Side-chain replacements in a minibinder for a YicC-like protein

The target is the endoribonuclease YicC-like C-terminal domain-containing protein from Gammaproteobacteria.

Target sequence: MLQTRLDAIVEQVAIVREHMPTVMQWQRDKLTNRLAEITGELDPARLEQEMVILAQKMDVAEEMDRLDAHVAETQRILKKGGAQGRRLDFMMQEFNRESNTLASKSISSDVTAAAVELKVLIEQIQNVE

Starting binder: SRRKKIKKILKRLRNLLKMLKKMKKKAEKKIEKDPDDDYAIIEYYIITILIIIATALIKILEAML

Modelled complex:
Amino acid sequence: MLQTRLDAIVEQVAIVREHMPTVMQWQRDKLTNRLAEITGELDPARLEQEMVILAQKMDVAEEMDRLDAHVAETQRILKKGGAQGRRLDFMMQEFNRESNTLASKSISSDVTAAAVELKVLIEQIQNVE
Amino acid sequence: SRRKKIKKILKRLRNLLKMLKKMKKKAEKKIEKDPDDDYAIIEYYIITILIIIATALIKILEAML
């Protein structure tokens, strides 16, 4: 039963991973093309805005890489058994860090609020004895 | 009790997951209407990551019950 629930999480991550490289490459190509169009422009504010958008997209790609590592580590901890509490506490700390990072990267107030709520819930899980 | 605390957190996580899924569908519709909406694309991926984390946390807590 525990292993079956882990397999469901792994399956969800695998689905996202299969689609993510193609979408990220498409996004990078599109931003590169926009940068090429802007290179001859005299408007520094436009260039600065495009660089902010590019930086945000690269940050999200880095978060996906971190998520893959954390899911794999969680899976390994649950497979080993034994004294799982301390290892799960380390993984909760990593999920909390990811939630904080995502809250700071979102420009939508609704998404920011959801990321903050997730952070609060992770902290409450860490306080369960 | 520990079991009571876990069940309370699970209820809040499940509610949060429902809200995140609605937000994901809203972002998907924005991207369908304007595939060049870079902000909607960024938000879509942030929401997707949050859904994966929330789902993992739910499965962990259910295993702890």

All structures and outcomes here are computed predictions, not laboratory measurements.

Each variant is compared with the reference, the best binder so far, initially the starting one. Its Leu20 grazes target Ala114, and its Leu50 rests against target Leu102, Ala115 and Leu118. Is there any binding benefit from Leu20→Phe with Leu50→Thr?

Result: No predicted benefit, no harm, so the reference stands. Phe20 meets target Ala114 more fully while the smaller Thr50 loses Ala115, changes that may offset each other.

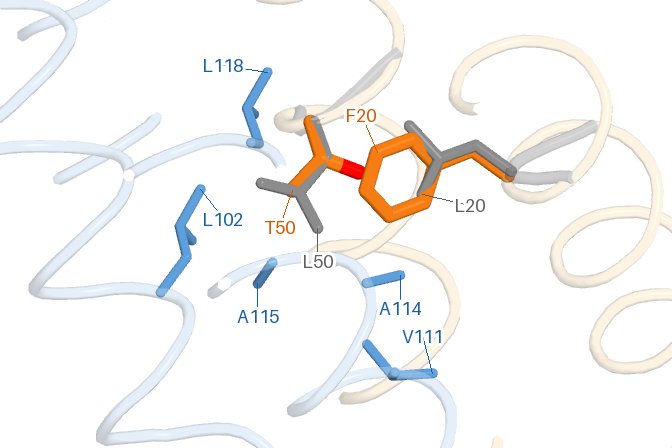
Leu20→Phe and Leu50→Thr near target Leu102, Ala114 and Leu118, with old side chains gray, new ones orange and target residues blue. Dashes in these pictures mark polar contacts in a single prediction; a bond that most other predictions lack is treated as absent in the text.

Binder Lys5 brushes target Val128, Tyr39 touches target Ile53 and Ile107, Tyr45 covers target Met20, Val23 and Val60, and Glu62 contacts target Arg5. Would Lys5→Arg, Tyr39→Phe, Tyr45→Val and Glu62→Gln make the binder better?

Result: Probably not; it looks unchanged. The new arginine hydrogen-bonds to the target's Val128 backbone, while the other replacements shed contacts, Val45 barely reaching target Val23.

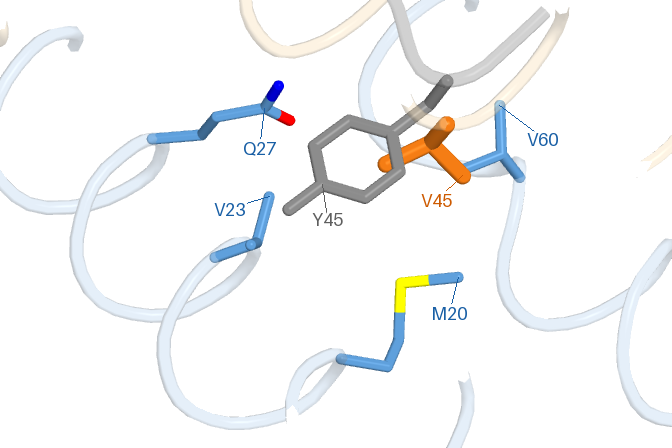
Tyr45→Val beside target Met20, Val23 and Val60.

Binder Glu43 hydrogen-bonds to target Ser106 and the Ile107 backbone, and Lys59 lies against target Arg5 and Ile9. Statement: Glu43→Asp with Lys59→Gln would impair recognition of the target. True?

Result: Not true; predicted recognition improves, and both replacements enter the reference. Asp43 hydrogen-bonds to target Ser108, and Gln59 to the target's Arg5 backbone. The shorter acid may fit the serine-bearing loop better, though either replacement could be responsible.

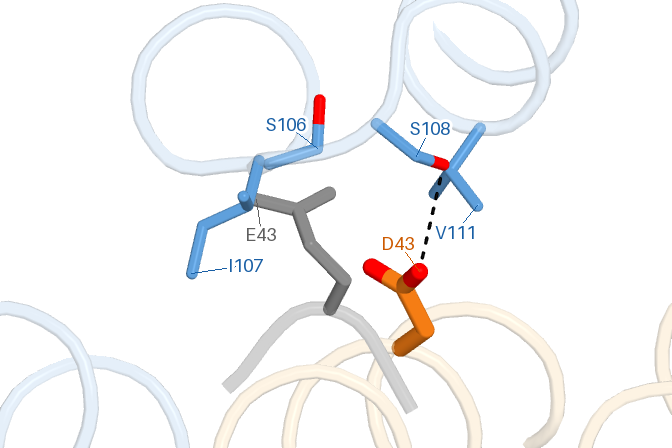
Glu43→Asp beside target Ser106, Ile107 and Ser108.

Binder Ile6 touches target Val128, and Ile42 touches target Lys57 and Ile107. Is the effect of Ile6→Met with Ile42→Tyr on affinity enhancing, neutral or detrimental?

Result: Neutral, as modelled. Met6 adds target Ile125 and Tyr42 hydrogen-bonds to the target's Lys105 backbone, but binder Asp43 loses its bond to Ser108, perhaps cancelling any gain.

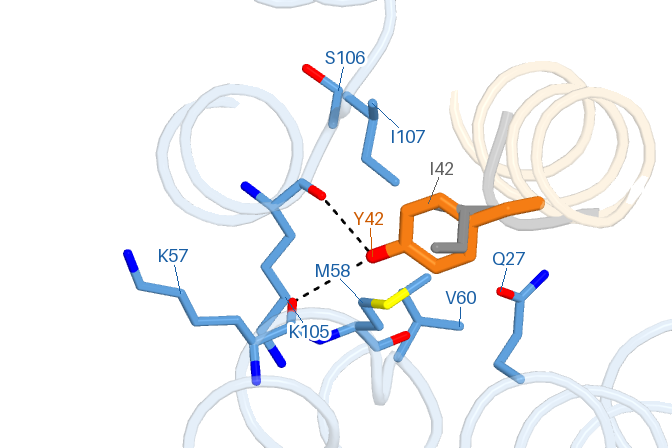
Ile42→Tyr among target Lys57, Val60, Lys105 and Ile107.

Near the binder's ends, Arg2 and Glu62 form salt bridges with target Glu129 and Arg5, respectively. Any binding benefit from Arg2→Lys with Glu62→Gln?

Result: Neither benefit nor harm is predicted. Lys2 still touches target Val128 and Glu129, but both bridges disappear, suggesting they contribute little.

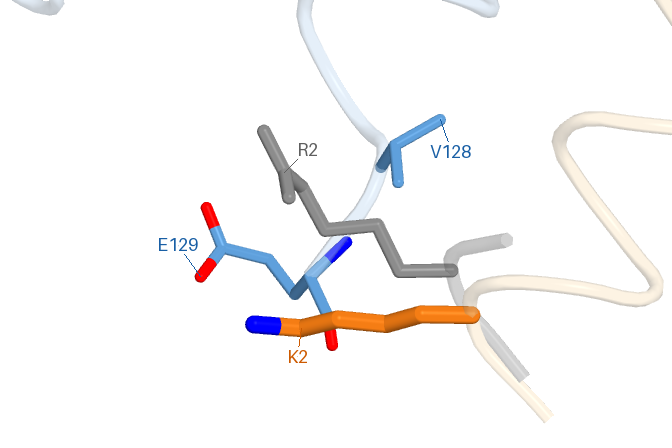
Arg2→Lys beside target Val128 and Glu129.

Binder Leu16 sits against target Ala114, Glu117 and Leu118, and Ile42 against target Lys57 and Ile107. Binder Ala56 grazes target Ile9 and Phe95, and Ile60 meets target Leu88. Would Leu16→Trp, Ile42→Asn, Ala56→His and Ile60→Met improve the binder?

Result: Probably not; it looks worse. Trp16, Asn42 and His56 all gain hydrogen bonds, and Met60 reaches target Thr74 and Met92, so the new contacts don't explain the decline. Bulky or polar groups may be costly in these largely nonpolar sites.

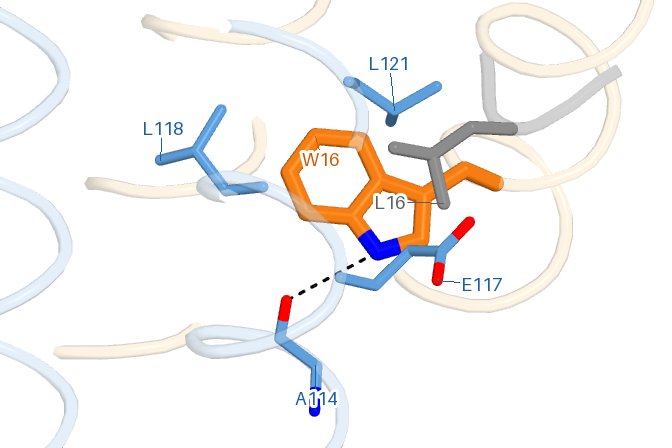
Leu16→Trp among target Ala114, Glu117, Leu118 and Leu121.

Arg12, on the binder's first helix, forms a salt bridge with target Glu117, hydrogen-bonds to Gln124 and touches Leu121. Statement: Arg12→Glu would impair recognition. True?

Result: Not true; predicted recognition stays steady. Glu12 keeps only target Leu121, so the arginine's polar links appear dispensable.

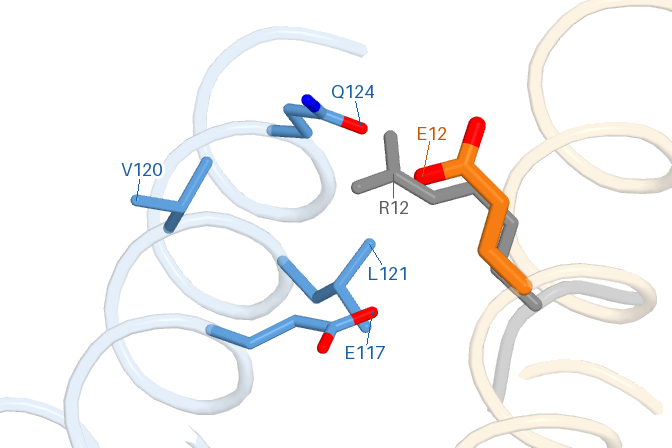
Arg12→Glu beside target Glu117, Leu121 and Gln124.

Binder Tyr39 leans on target Ile107, while Tyr44 skims target His19. How would you classify Tyr39→Met with Tyr44→Phe: enhancing, neutral or detrimental?

Result: Neutral for predicted affinity. Met39 touches target Ile53 and Ile107, and Phe44 has no lasting partner. A flexible hydrophobic chain seems able to stand in for the ring at 39.

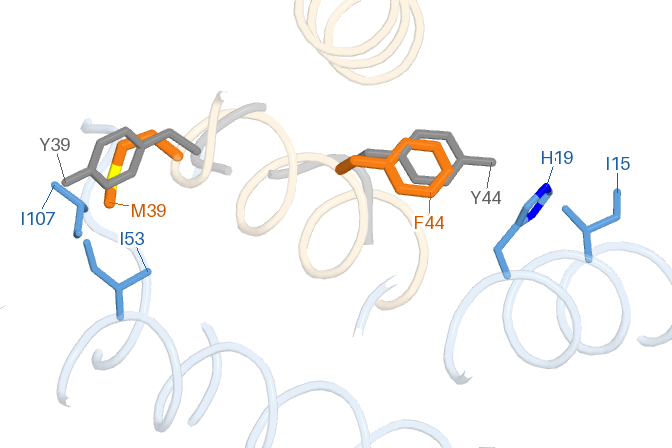
Tyr39→Met and Tyr44→Phe with target His19, Ile53 and Ile107.

Binder Met23 contacts target Asp110, Val111 and Ala114, and Glu62 pairs with target Arg5. Does binding benefit from Met23→Gln with Glu62→Arg?

Result: No expected benefit, and no harm. Gln23 only brushes target Asp110, and Arg62 target Arg5, suggesting neither original side chain is essential.

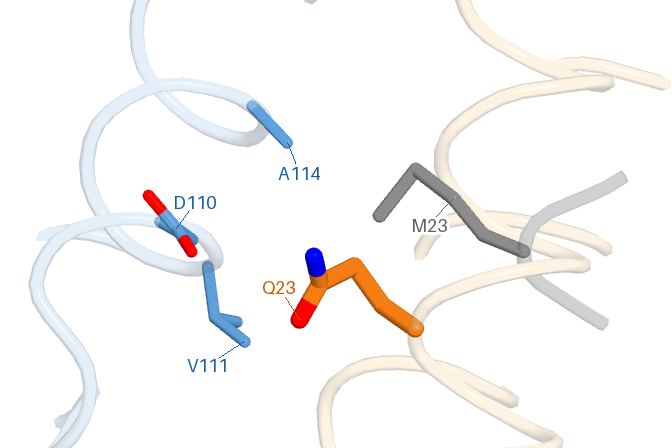
Met23→Gln beside target Asp110, Val111 and Ala114.

Ile41, early in the binder's second helix, has no persistent target contact in the reference. Would Ile41→Glu make the binder better?

Result: Probably, yes, and Glu41 joins the reference. It lies against target Trp26 and forms salt bridges with Lys30 and Lys57. Matching this basic patch with an acid likely explains the gain.

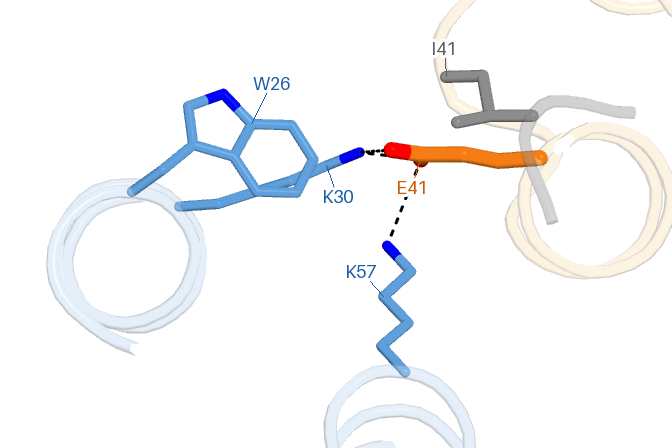
Ile41→Glu with target Trp26, Lys30 and Lys57.

Binder Arg12 engages target Glu117, Leu121 and Gln124, Tyr39 touches target Ile53 and Ile107, Ile52 meets target Leu67, and Gln59 grazes target Leu78. Statement: Arg12→Glu, Tyr39→Asp, Ile52→Thr and Gln59→Lys would impair recognition. True?

Result: True, predicted recognition suffers. Glu12, Asp39 and Thr52 retain target Leu121, Ile107 and Leu67, respectively, and Lys59 meets target Gln12. Arg12→Glu alone was harmless earlier, so suspicion falls on the others, perhaps Asp39 placing charge against a hydrophobic residue.

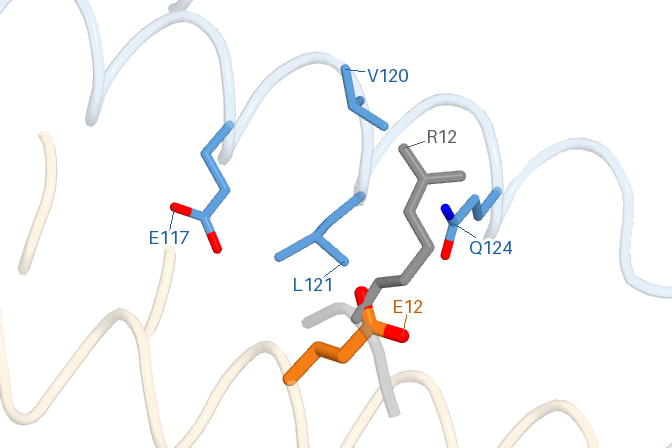
Arg12→Glu near target Glu117, Val120, Leu121 and Gln124.

Binder Leu13 contacts target Leu121, and Ala56 contacts target Phe95. Is Leu13→Phe with Ala56→Glu enhancing, neutral or detrimental for affinity?

Result: Detrimental, by prediction. Phe13 adds target Leu118 and Ile125, while binder Leu57 loses Ile125. Glu56 hydrogen-bonds to target Gln75 but sits against nonpolar Val71 and Phe95. Crowding or a partly buried charge could be to blame.

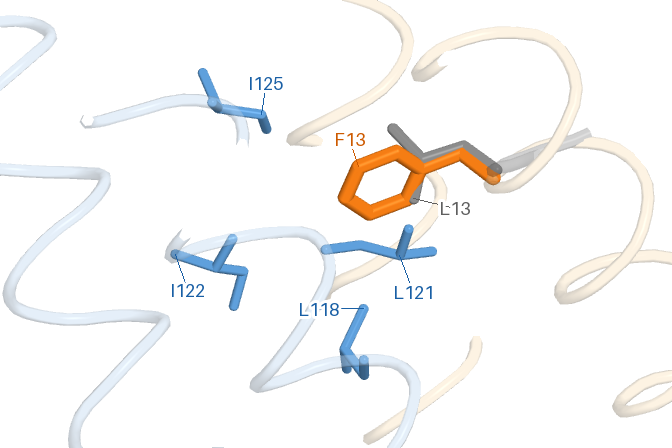
Leu13→Phe among target Leu118, Leu121 and Ile125.

Binder Met23 touches target Asp110, Val111 and Ala114, while Ile49 nestles among target Glu63, Met64, Leu67 and Leu102. Any binding benefit from Met23→Leu with Ile49→Ala?

Result: Yes, a predicted benefit, and both are kept. Leu23 retains only target Asp110, and Ala49 only target Leu102. However, binder Lys26 gains a salt bridge with Asp110, and Asp43 a hydrogen bond to the target's Ser108 backbone. Less bulk may let the helices settle better.

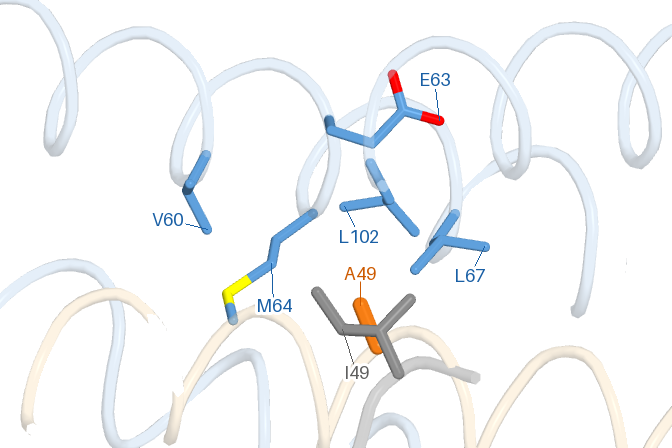
Ile49→Ala among target Glu63, Met64, Leu67 and Leu102.

Binder Ile46 sits among target Val60, Leu102, Lys105 and Ser106. Would Ile46→Val give a better binder?

Result: Probably not; it looks much the same. Val46 trades target Lys105 for Val111, and either branched hydrophobic residue seems adequate.

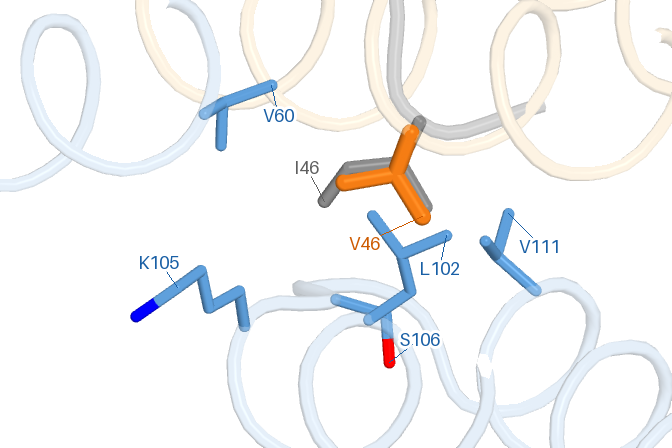
Ile46→Val among target Val60, Leu102, Lys105 and Val111.

Binder Lys24 has no stable target partner. Binder Asp38 forms salt bridges with target Lys30 and Lys57, touches Ile53 and lies near acidic Glu50. Statement: Lys24→Gln with Asp38→Phe would impair recognition. True?

Result: True, recognition is expected to weaken. Gln24 stays unengaged and Phe38 keeps only target Ile53. The lost salt bridges are the likeliest cause, although neither replacement is tested alone.

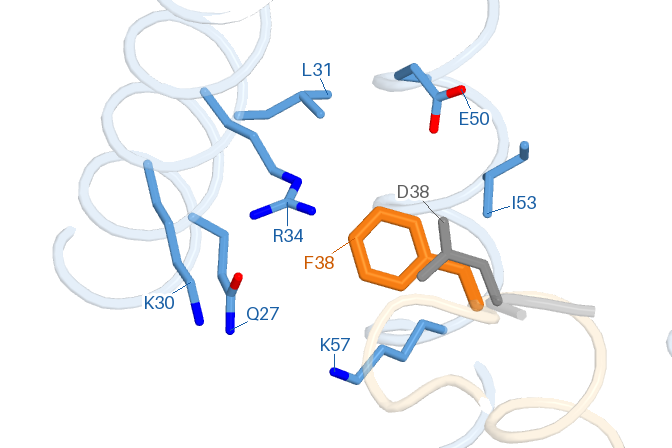
Asp38→Phe near target Lys30, Glu50, Ile53 and Lys57.

Binder Lys4 and Lys18 make no lasting target contact, Tyr45 touches target Val23, and Ile52 now touches target Gln12 and Val13. Are Lys4→Ser, Lys18→Arg, Tyr45→Asp and Ile52→Lys together enhancing, neutral or detrimental?

Result: Enhancing for predicted affinity, and all four enter the reference. Lys52 lies along target Leu67 and forms a salt bridge with Asp68. Asp45 only skims the target, while Ser4 and Arg18 remain unengaged. Lysine's nonpolar stem and charged tip plausibly suit that site, but the credit belongs to the group.

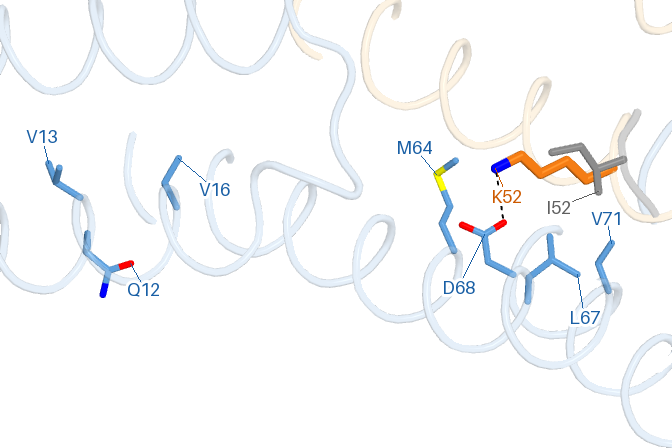
Ile52→Lys with target Gln12, Val13, Leu67 and Asp68.

Binder Leu57 rests against target Met92, Ile122 and Ile125. Any binding benefit from Leu57→Gln?

Result: No predicted benefit or harm, so leucine stays. Gln57 keeps both target isoleucines, and binder Ile60 picks up Met92, possibly compensating.

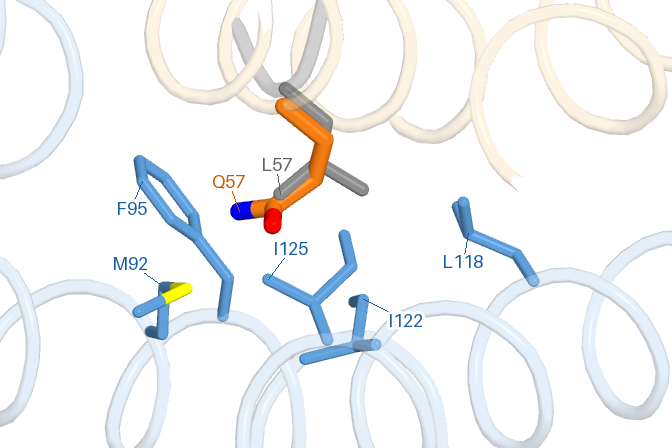
Leu57→Gln among target Met92, Ile122 and Ile125.

The best design overall, predicted to be far better than the start, carries Lys4→Ser, Lys18→Arg, Met23→Leu, Ile41→Glu, Glu43→Asp, Tyr45→Asp, Ile49→Ala, Ile52→Lys and Lys59→Gln.

Final binder: SRRSKIKKILKRLRNLLRMLKKLKKKAEKKIEKDPDDDYAEIDYDIITALIKIATALIQILEAML

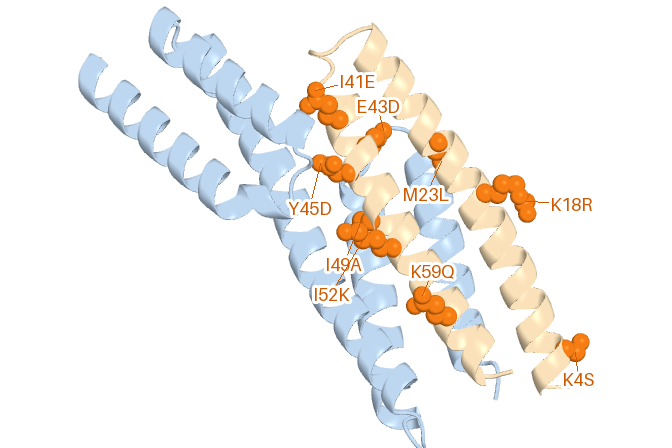
The final complex, with the target pale blue, the binder pale orange and changed side chains as orange spheres.

The predictions favor a hydrophobic core edged with matched charges. Binder Ile9, Leu13, Leu16, Ile46, Leu50 and Ile53 cover the target surface around Phe95, Leu102, Leu118, Leu121 and Ile125. Acids at binder positions 38 and 41 suit the target's basic patch around Lys30 and Lys57, with Glu41 the only gain traced to a single replacement. Favored within combined replacements are a short acid at 43 for the target's Ser108 loop, a small residue at 49, and lysine at 52 opposite target Asp68.

Binder positions 2, 12 and 62 appear tolerant. On the weaker evidence of combined replacements, the predictions advise against removing the acid at 38, adding one at 39, putting aromatics at 13 or 16, or placing a large polar side chain at 56.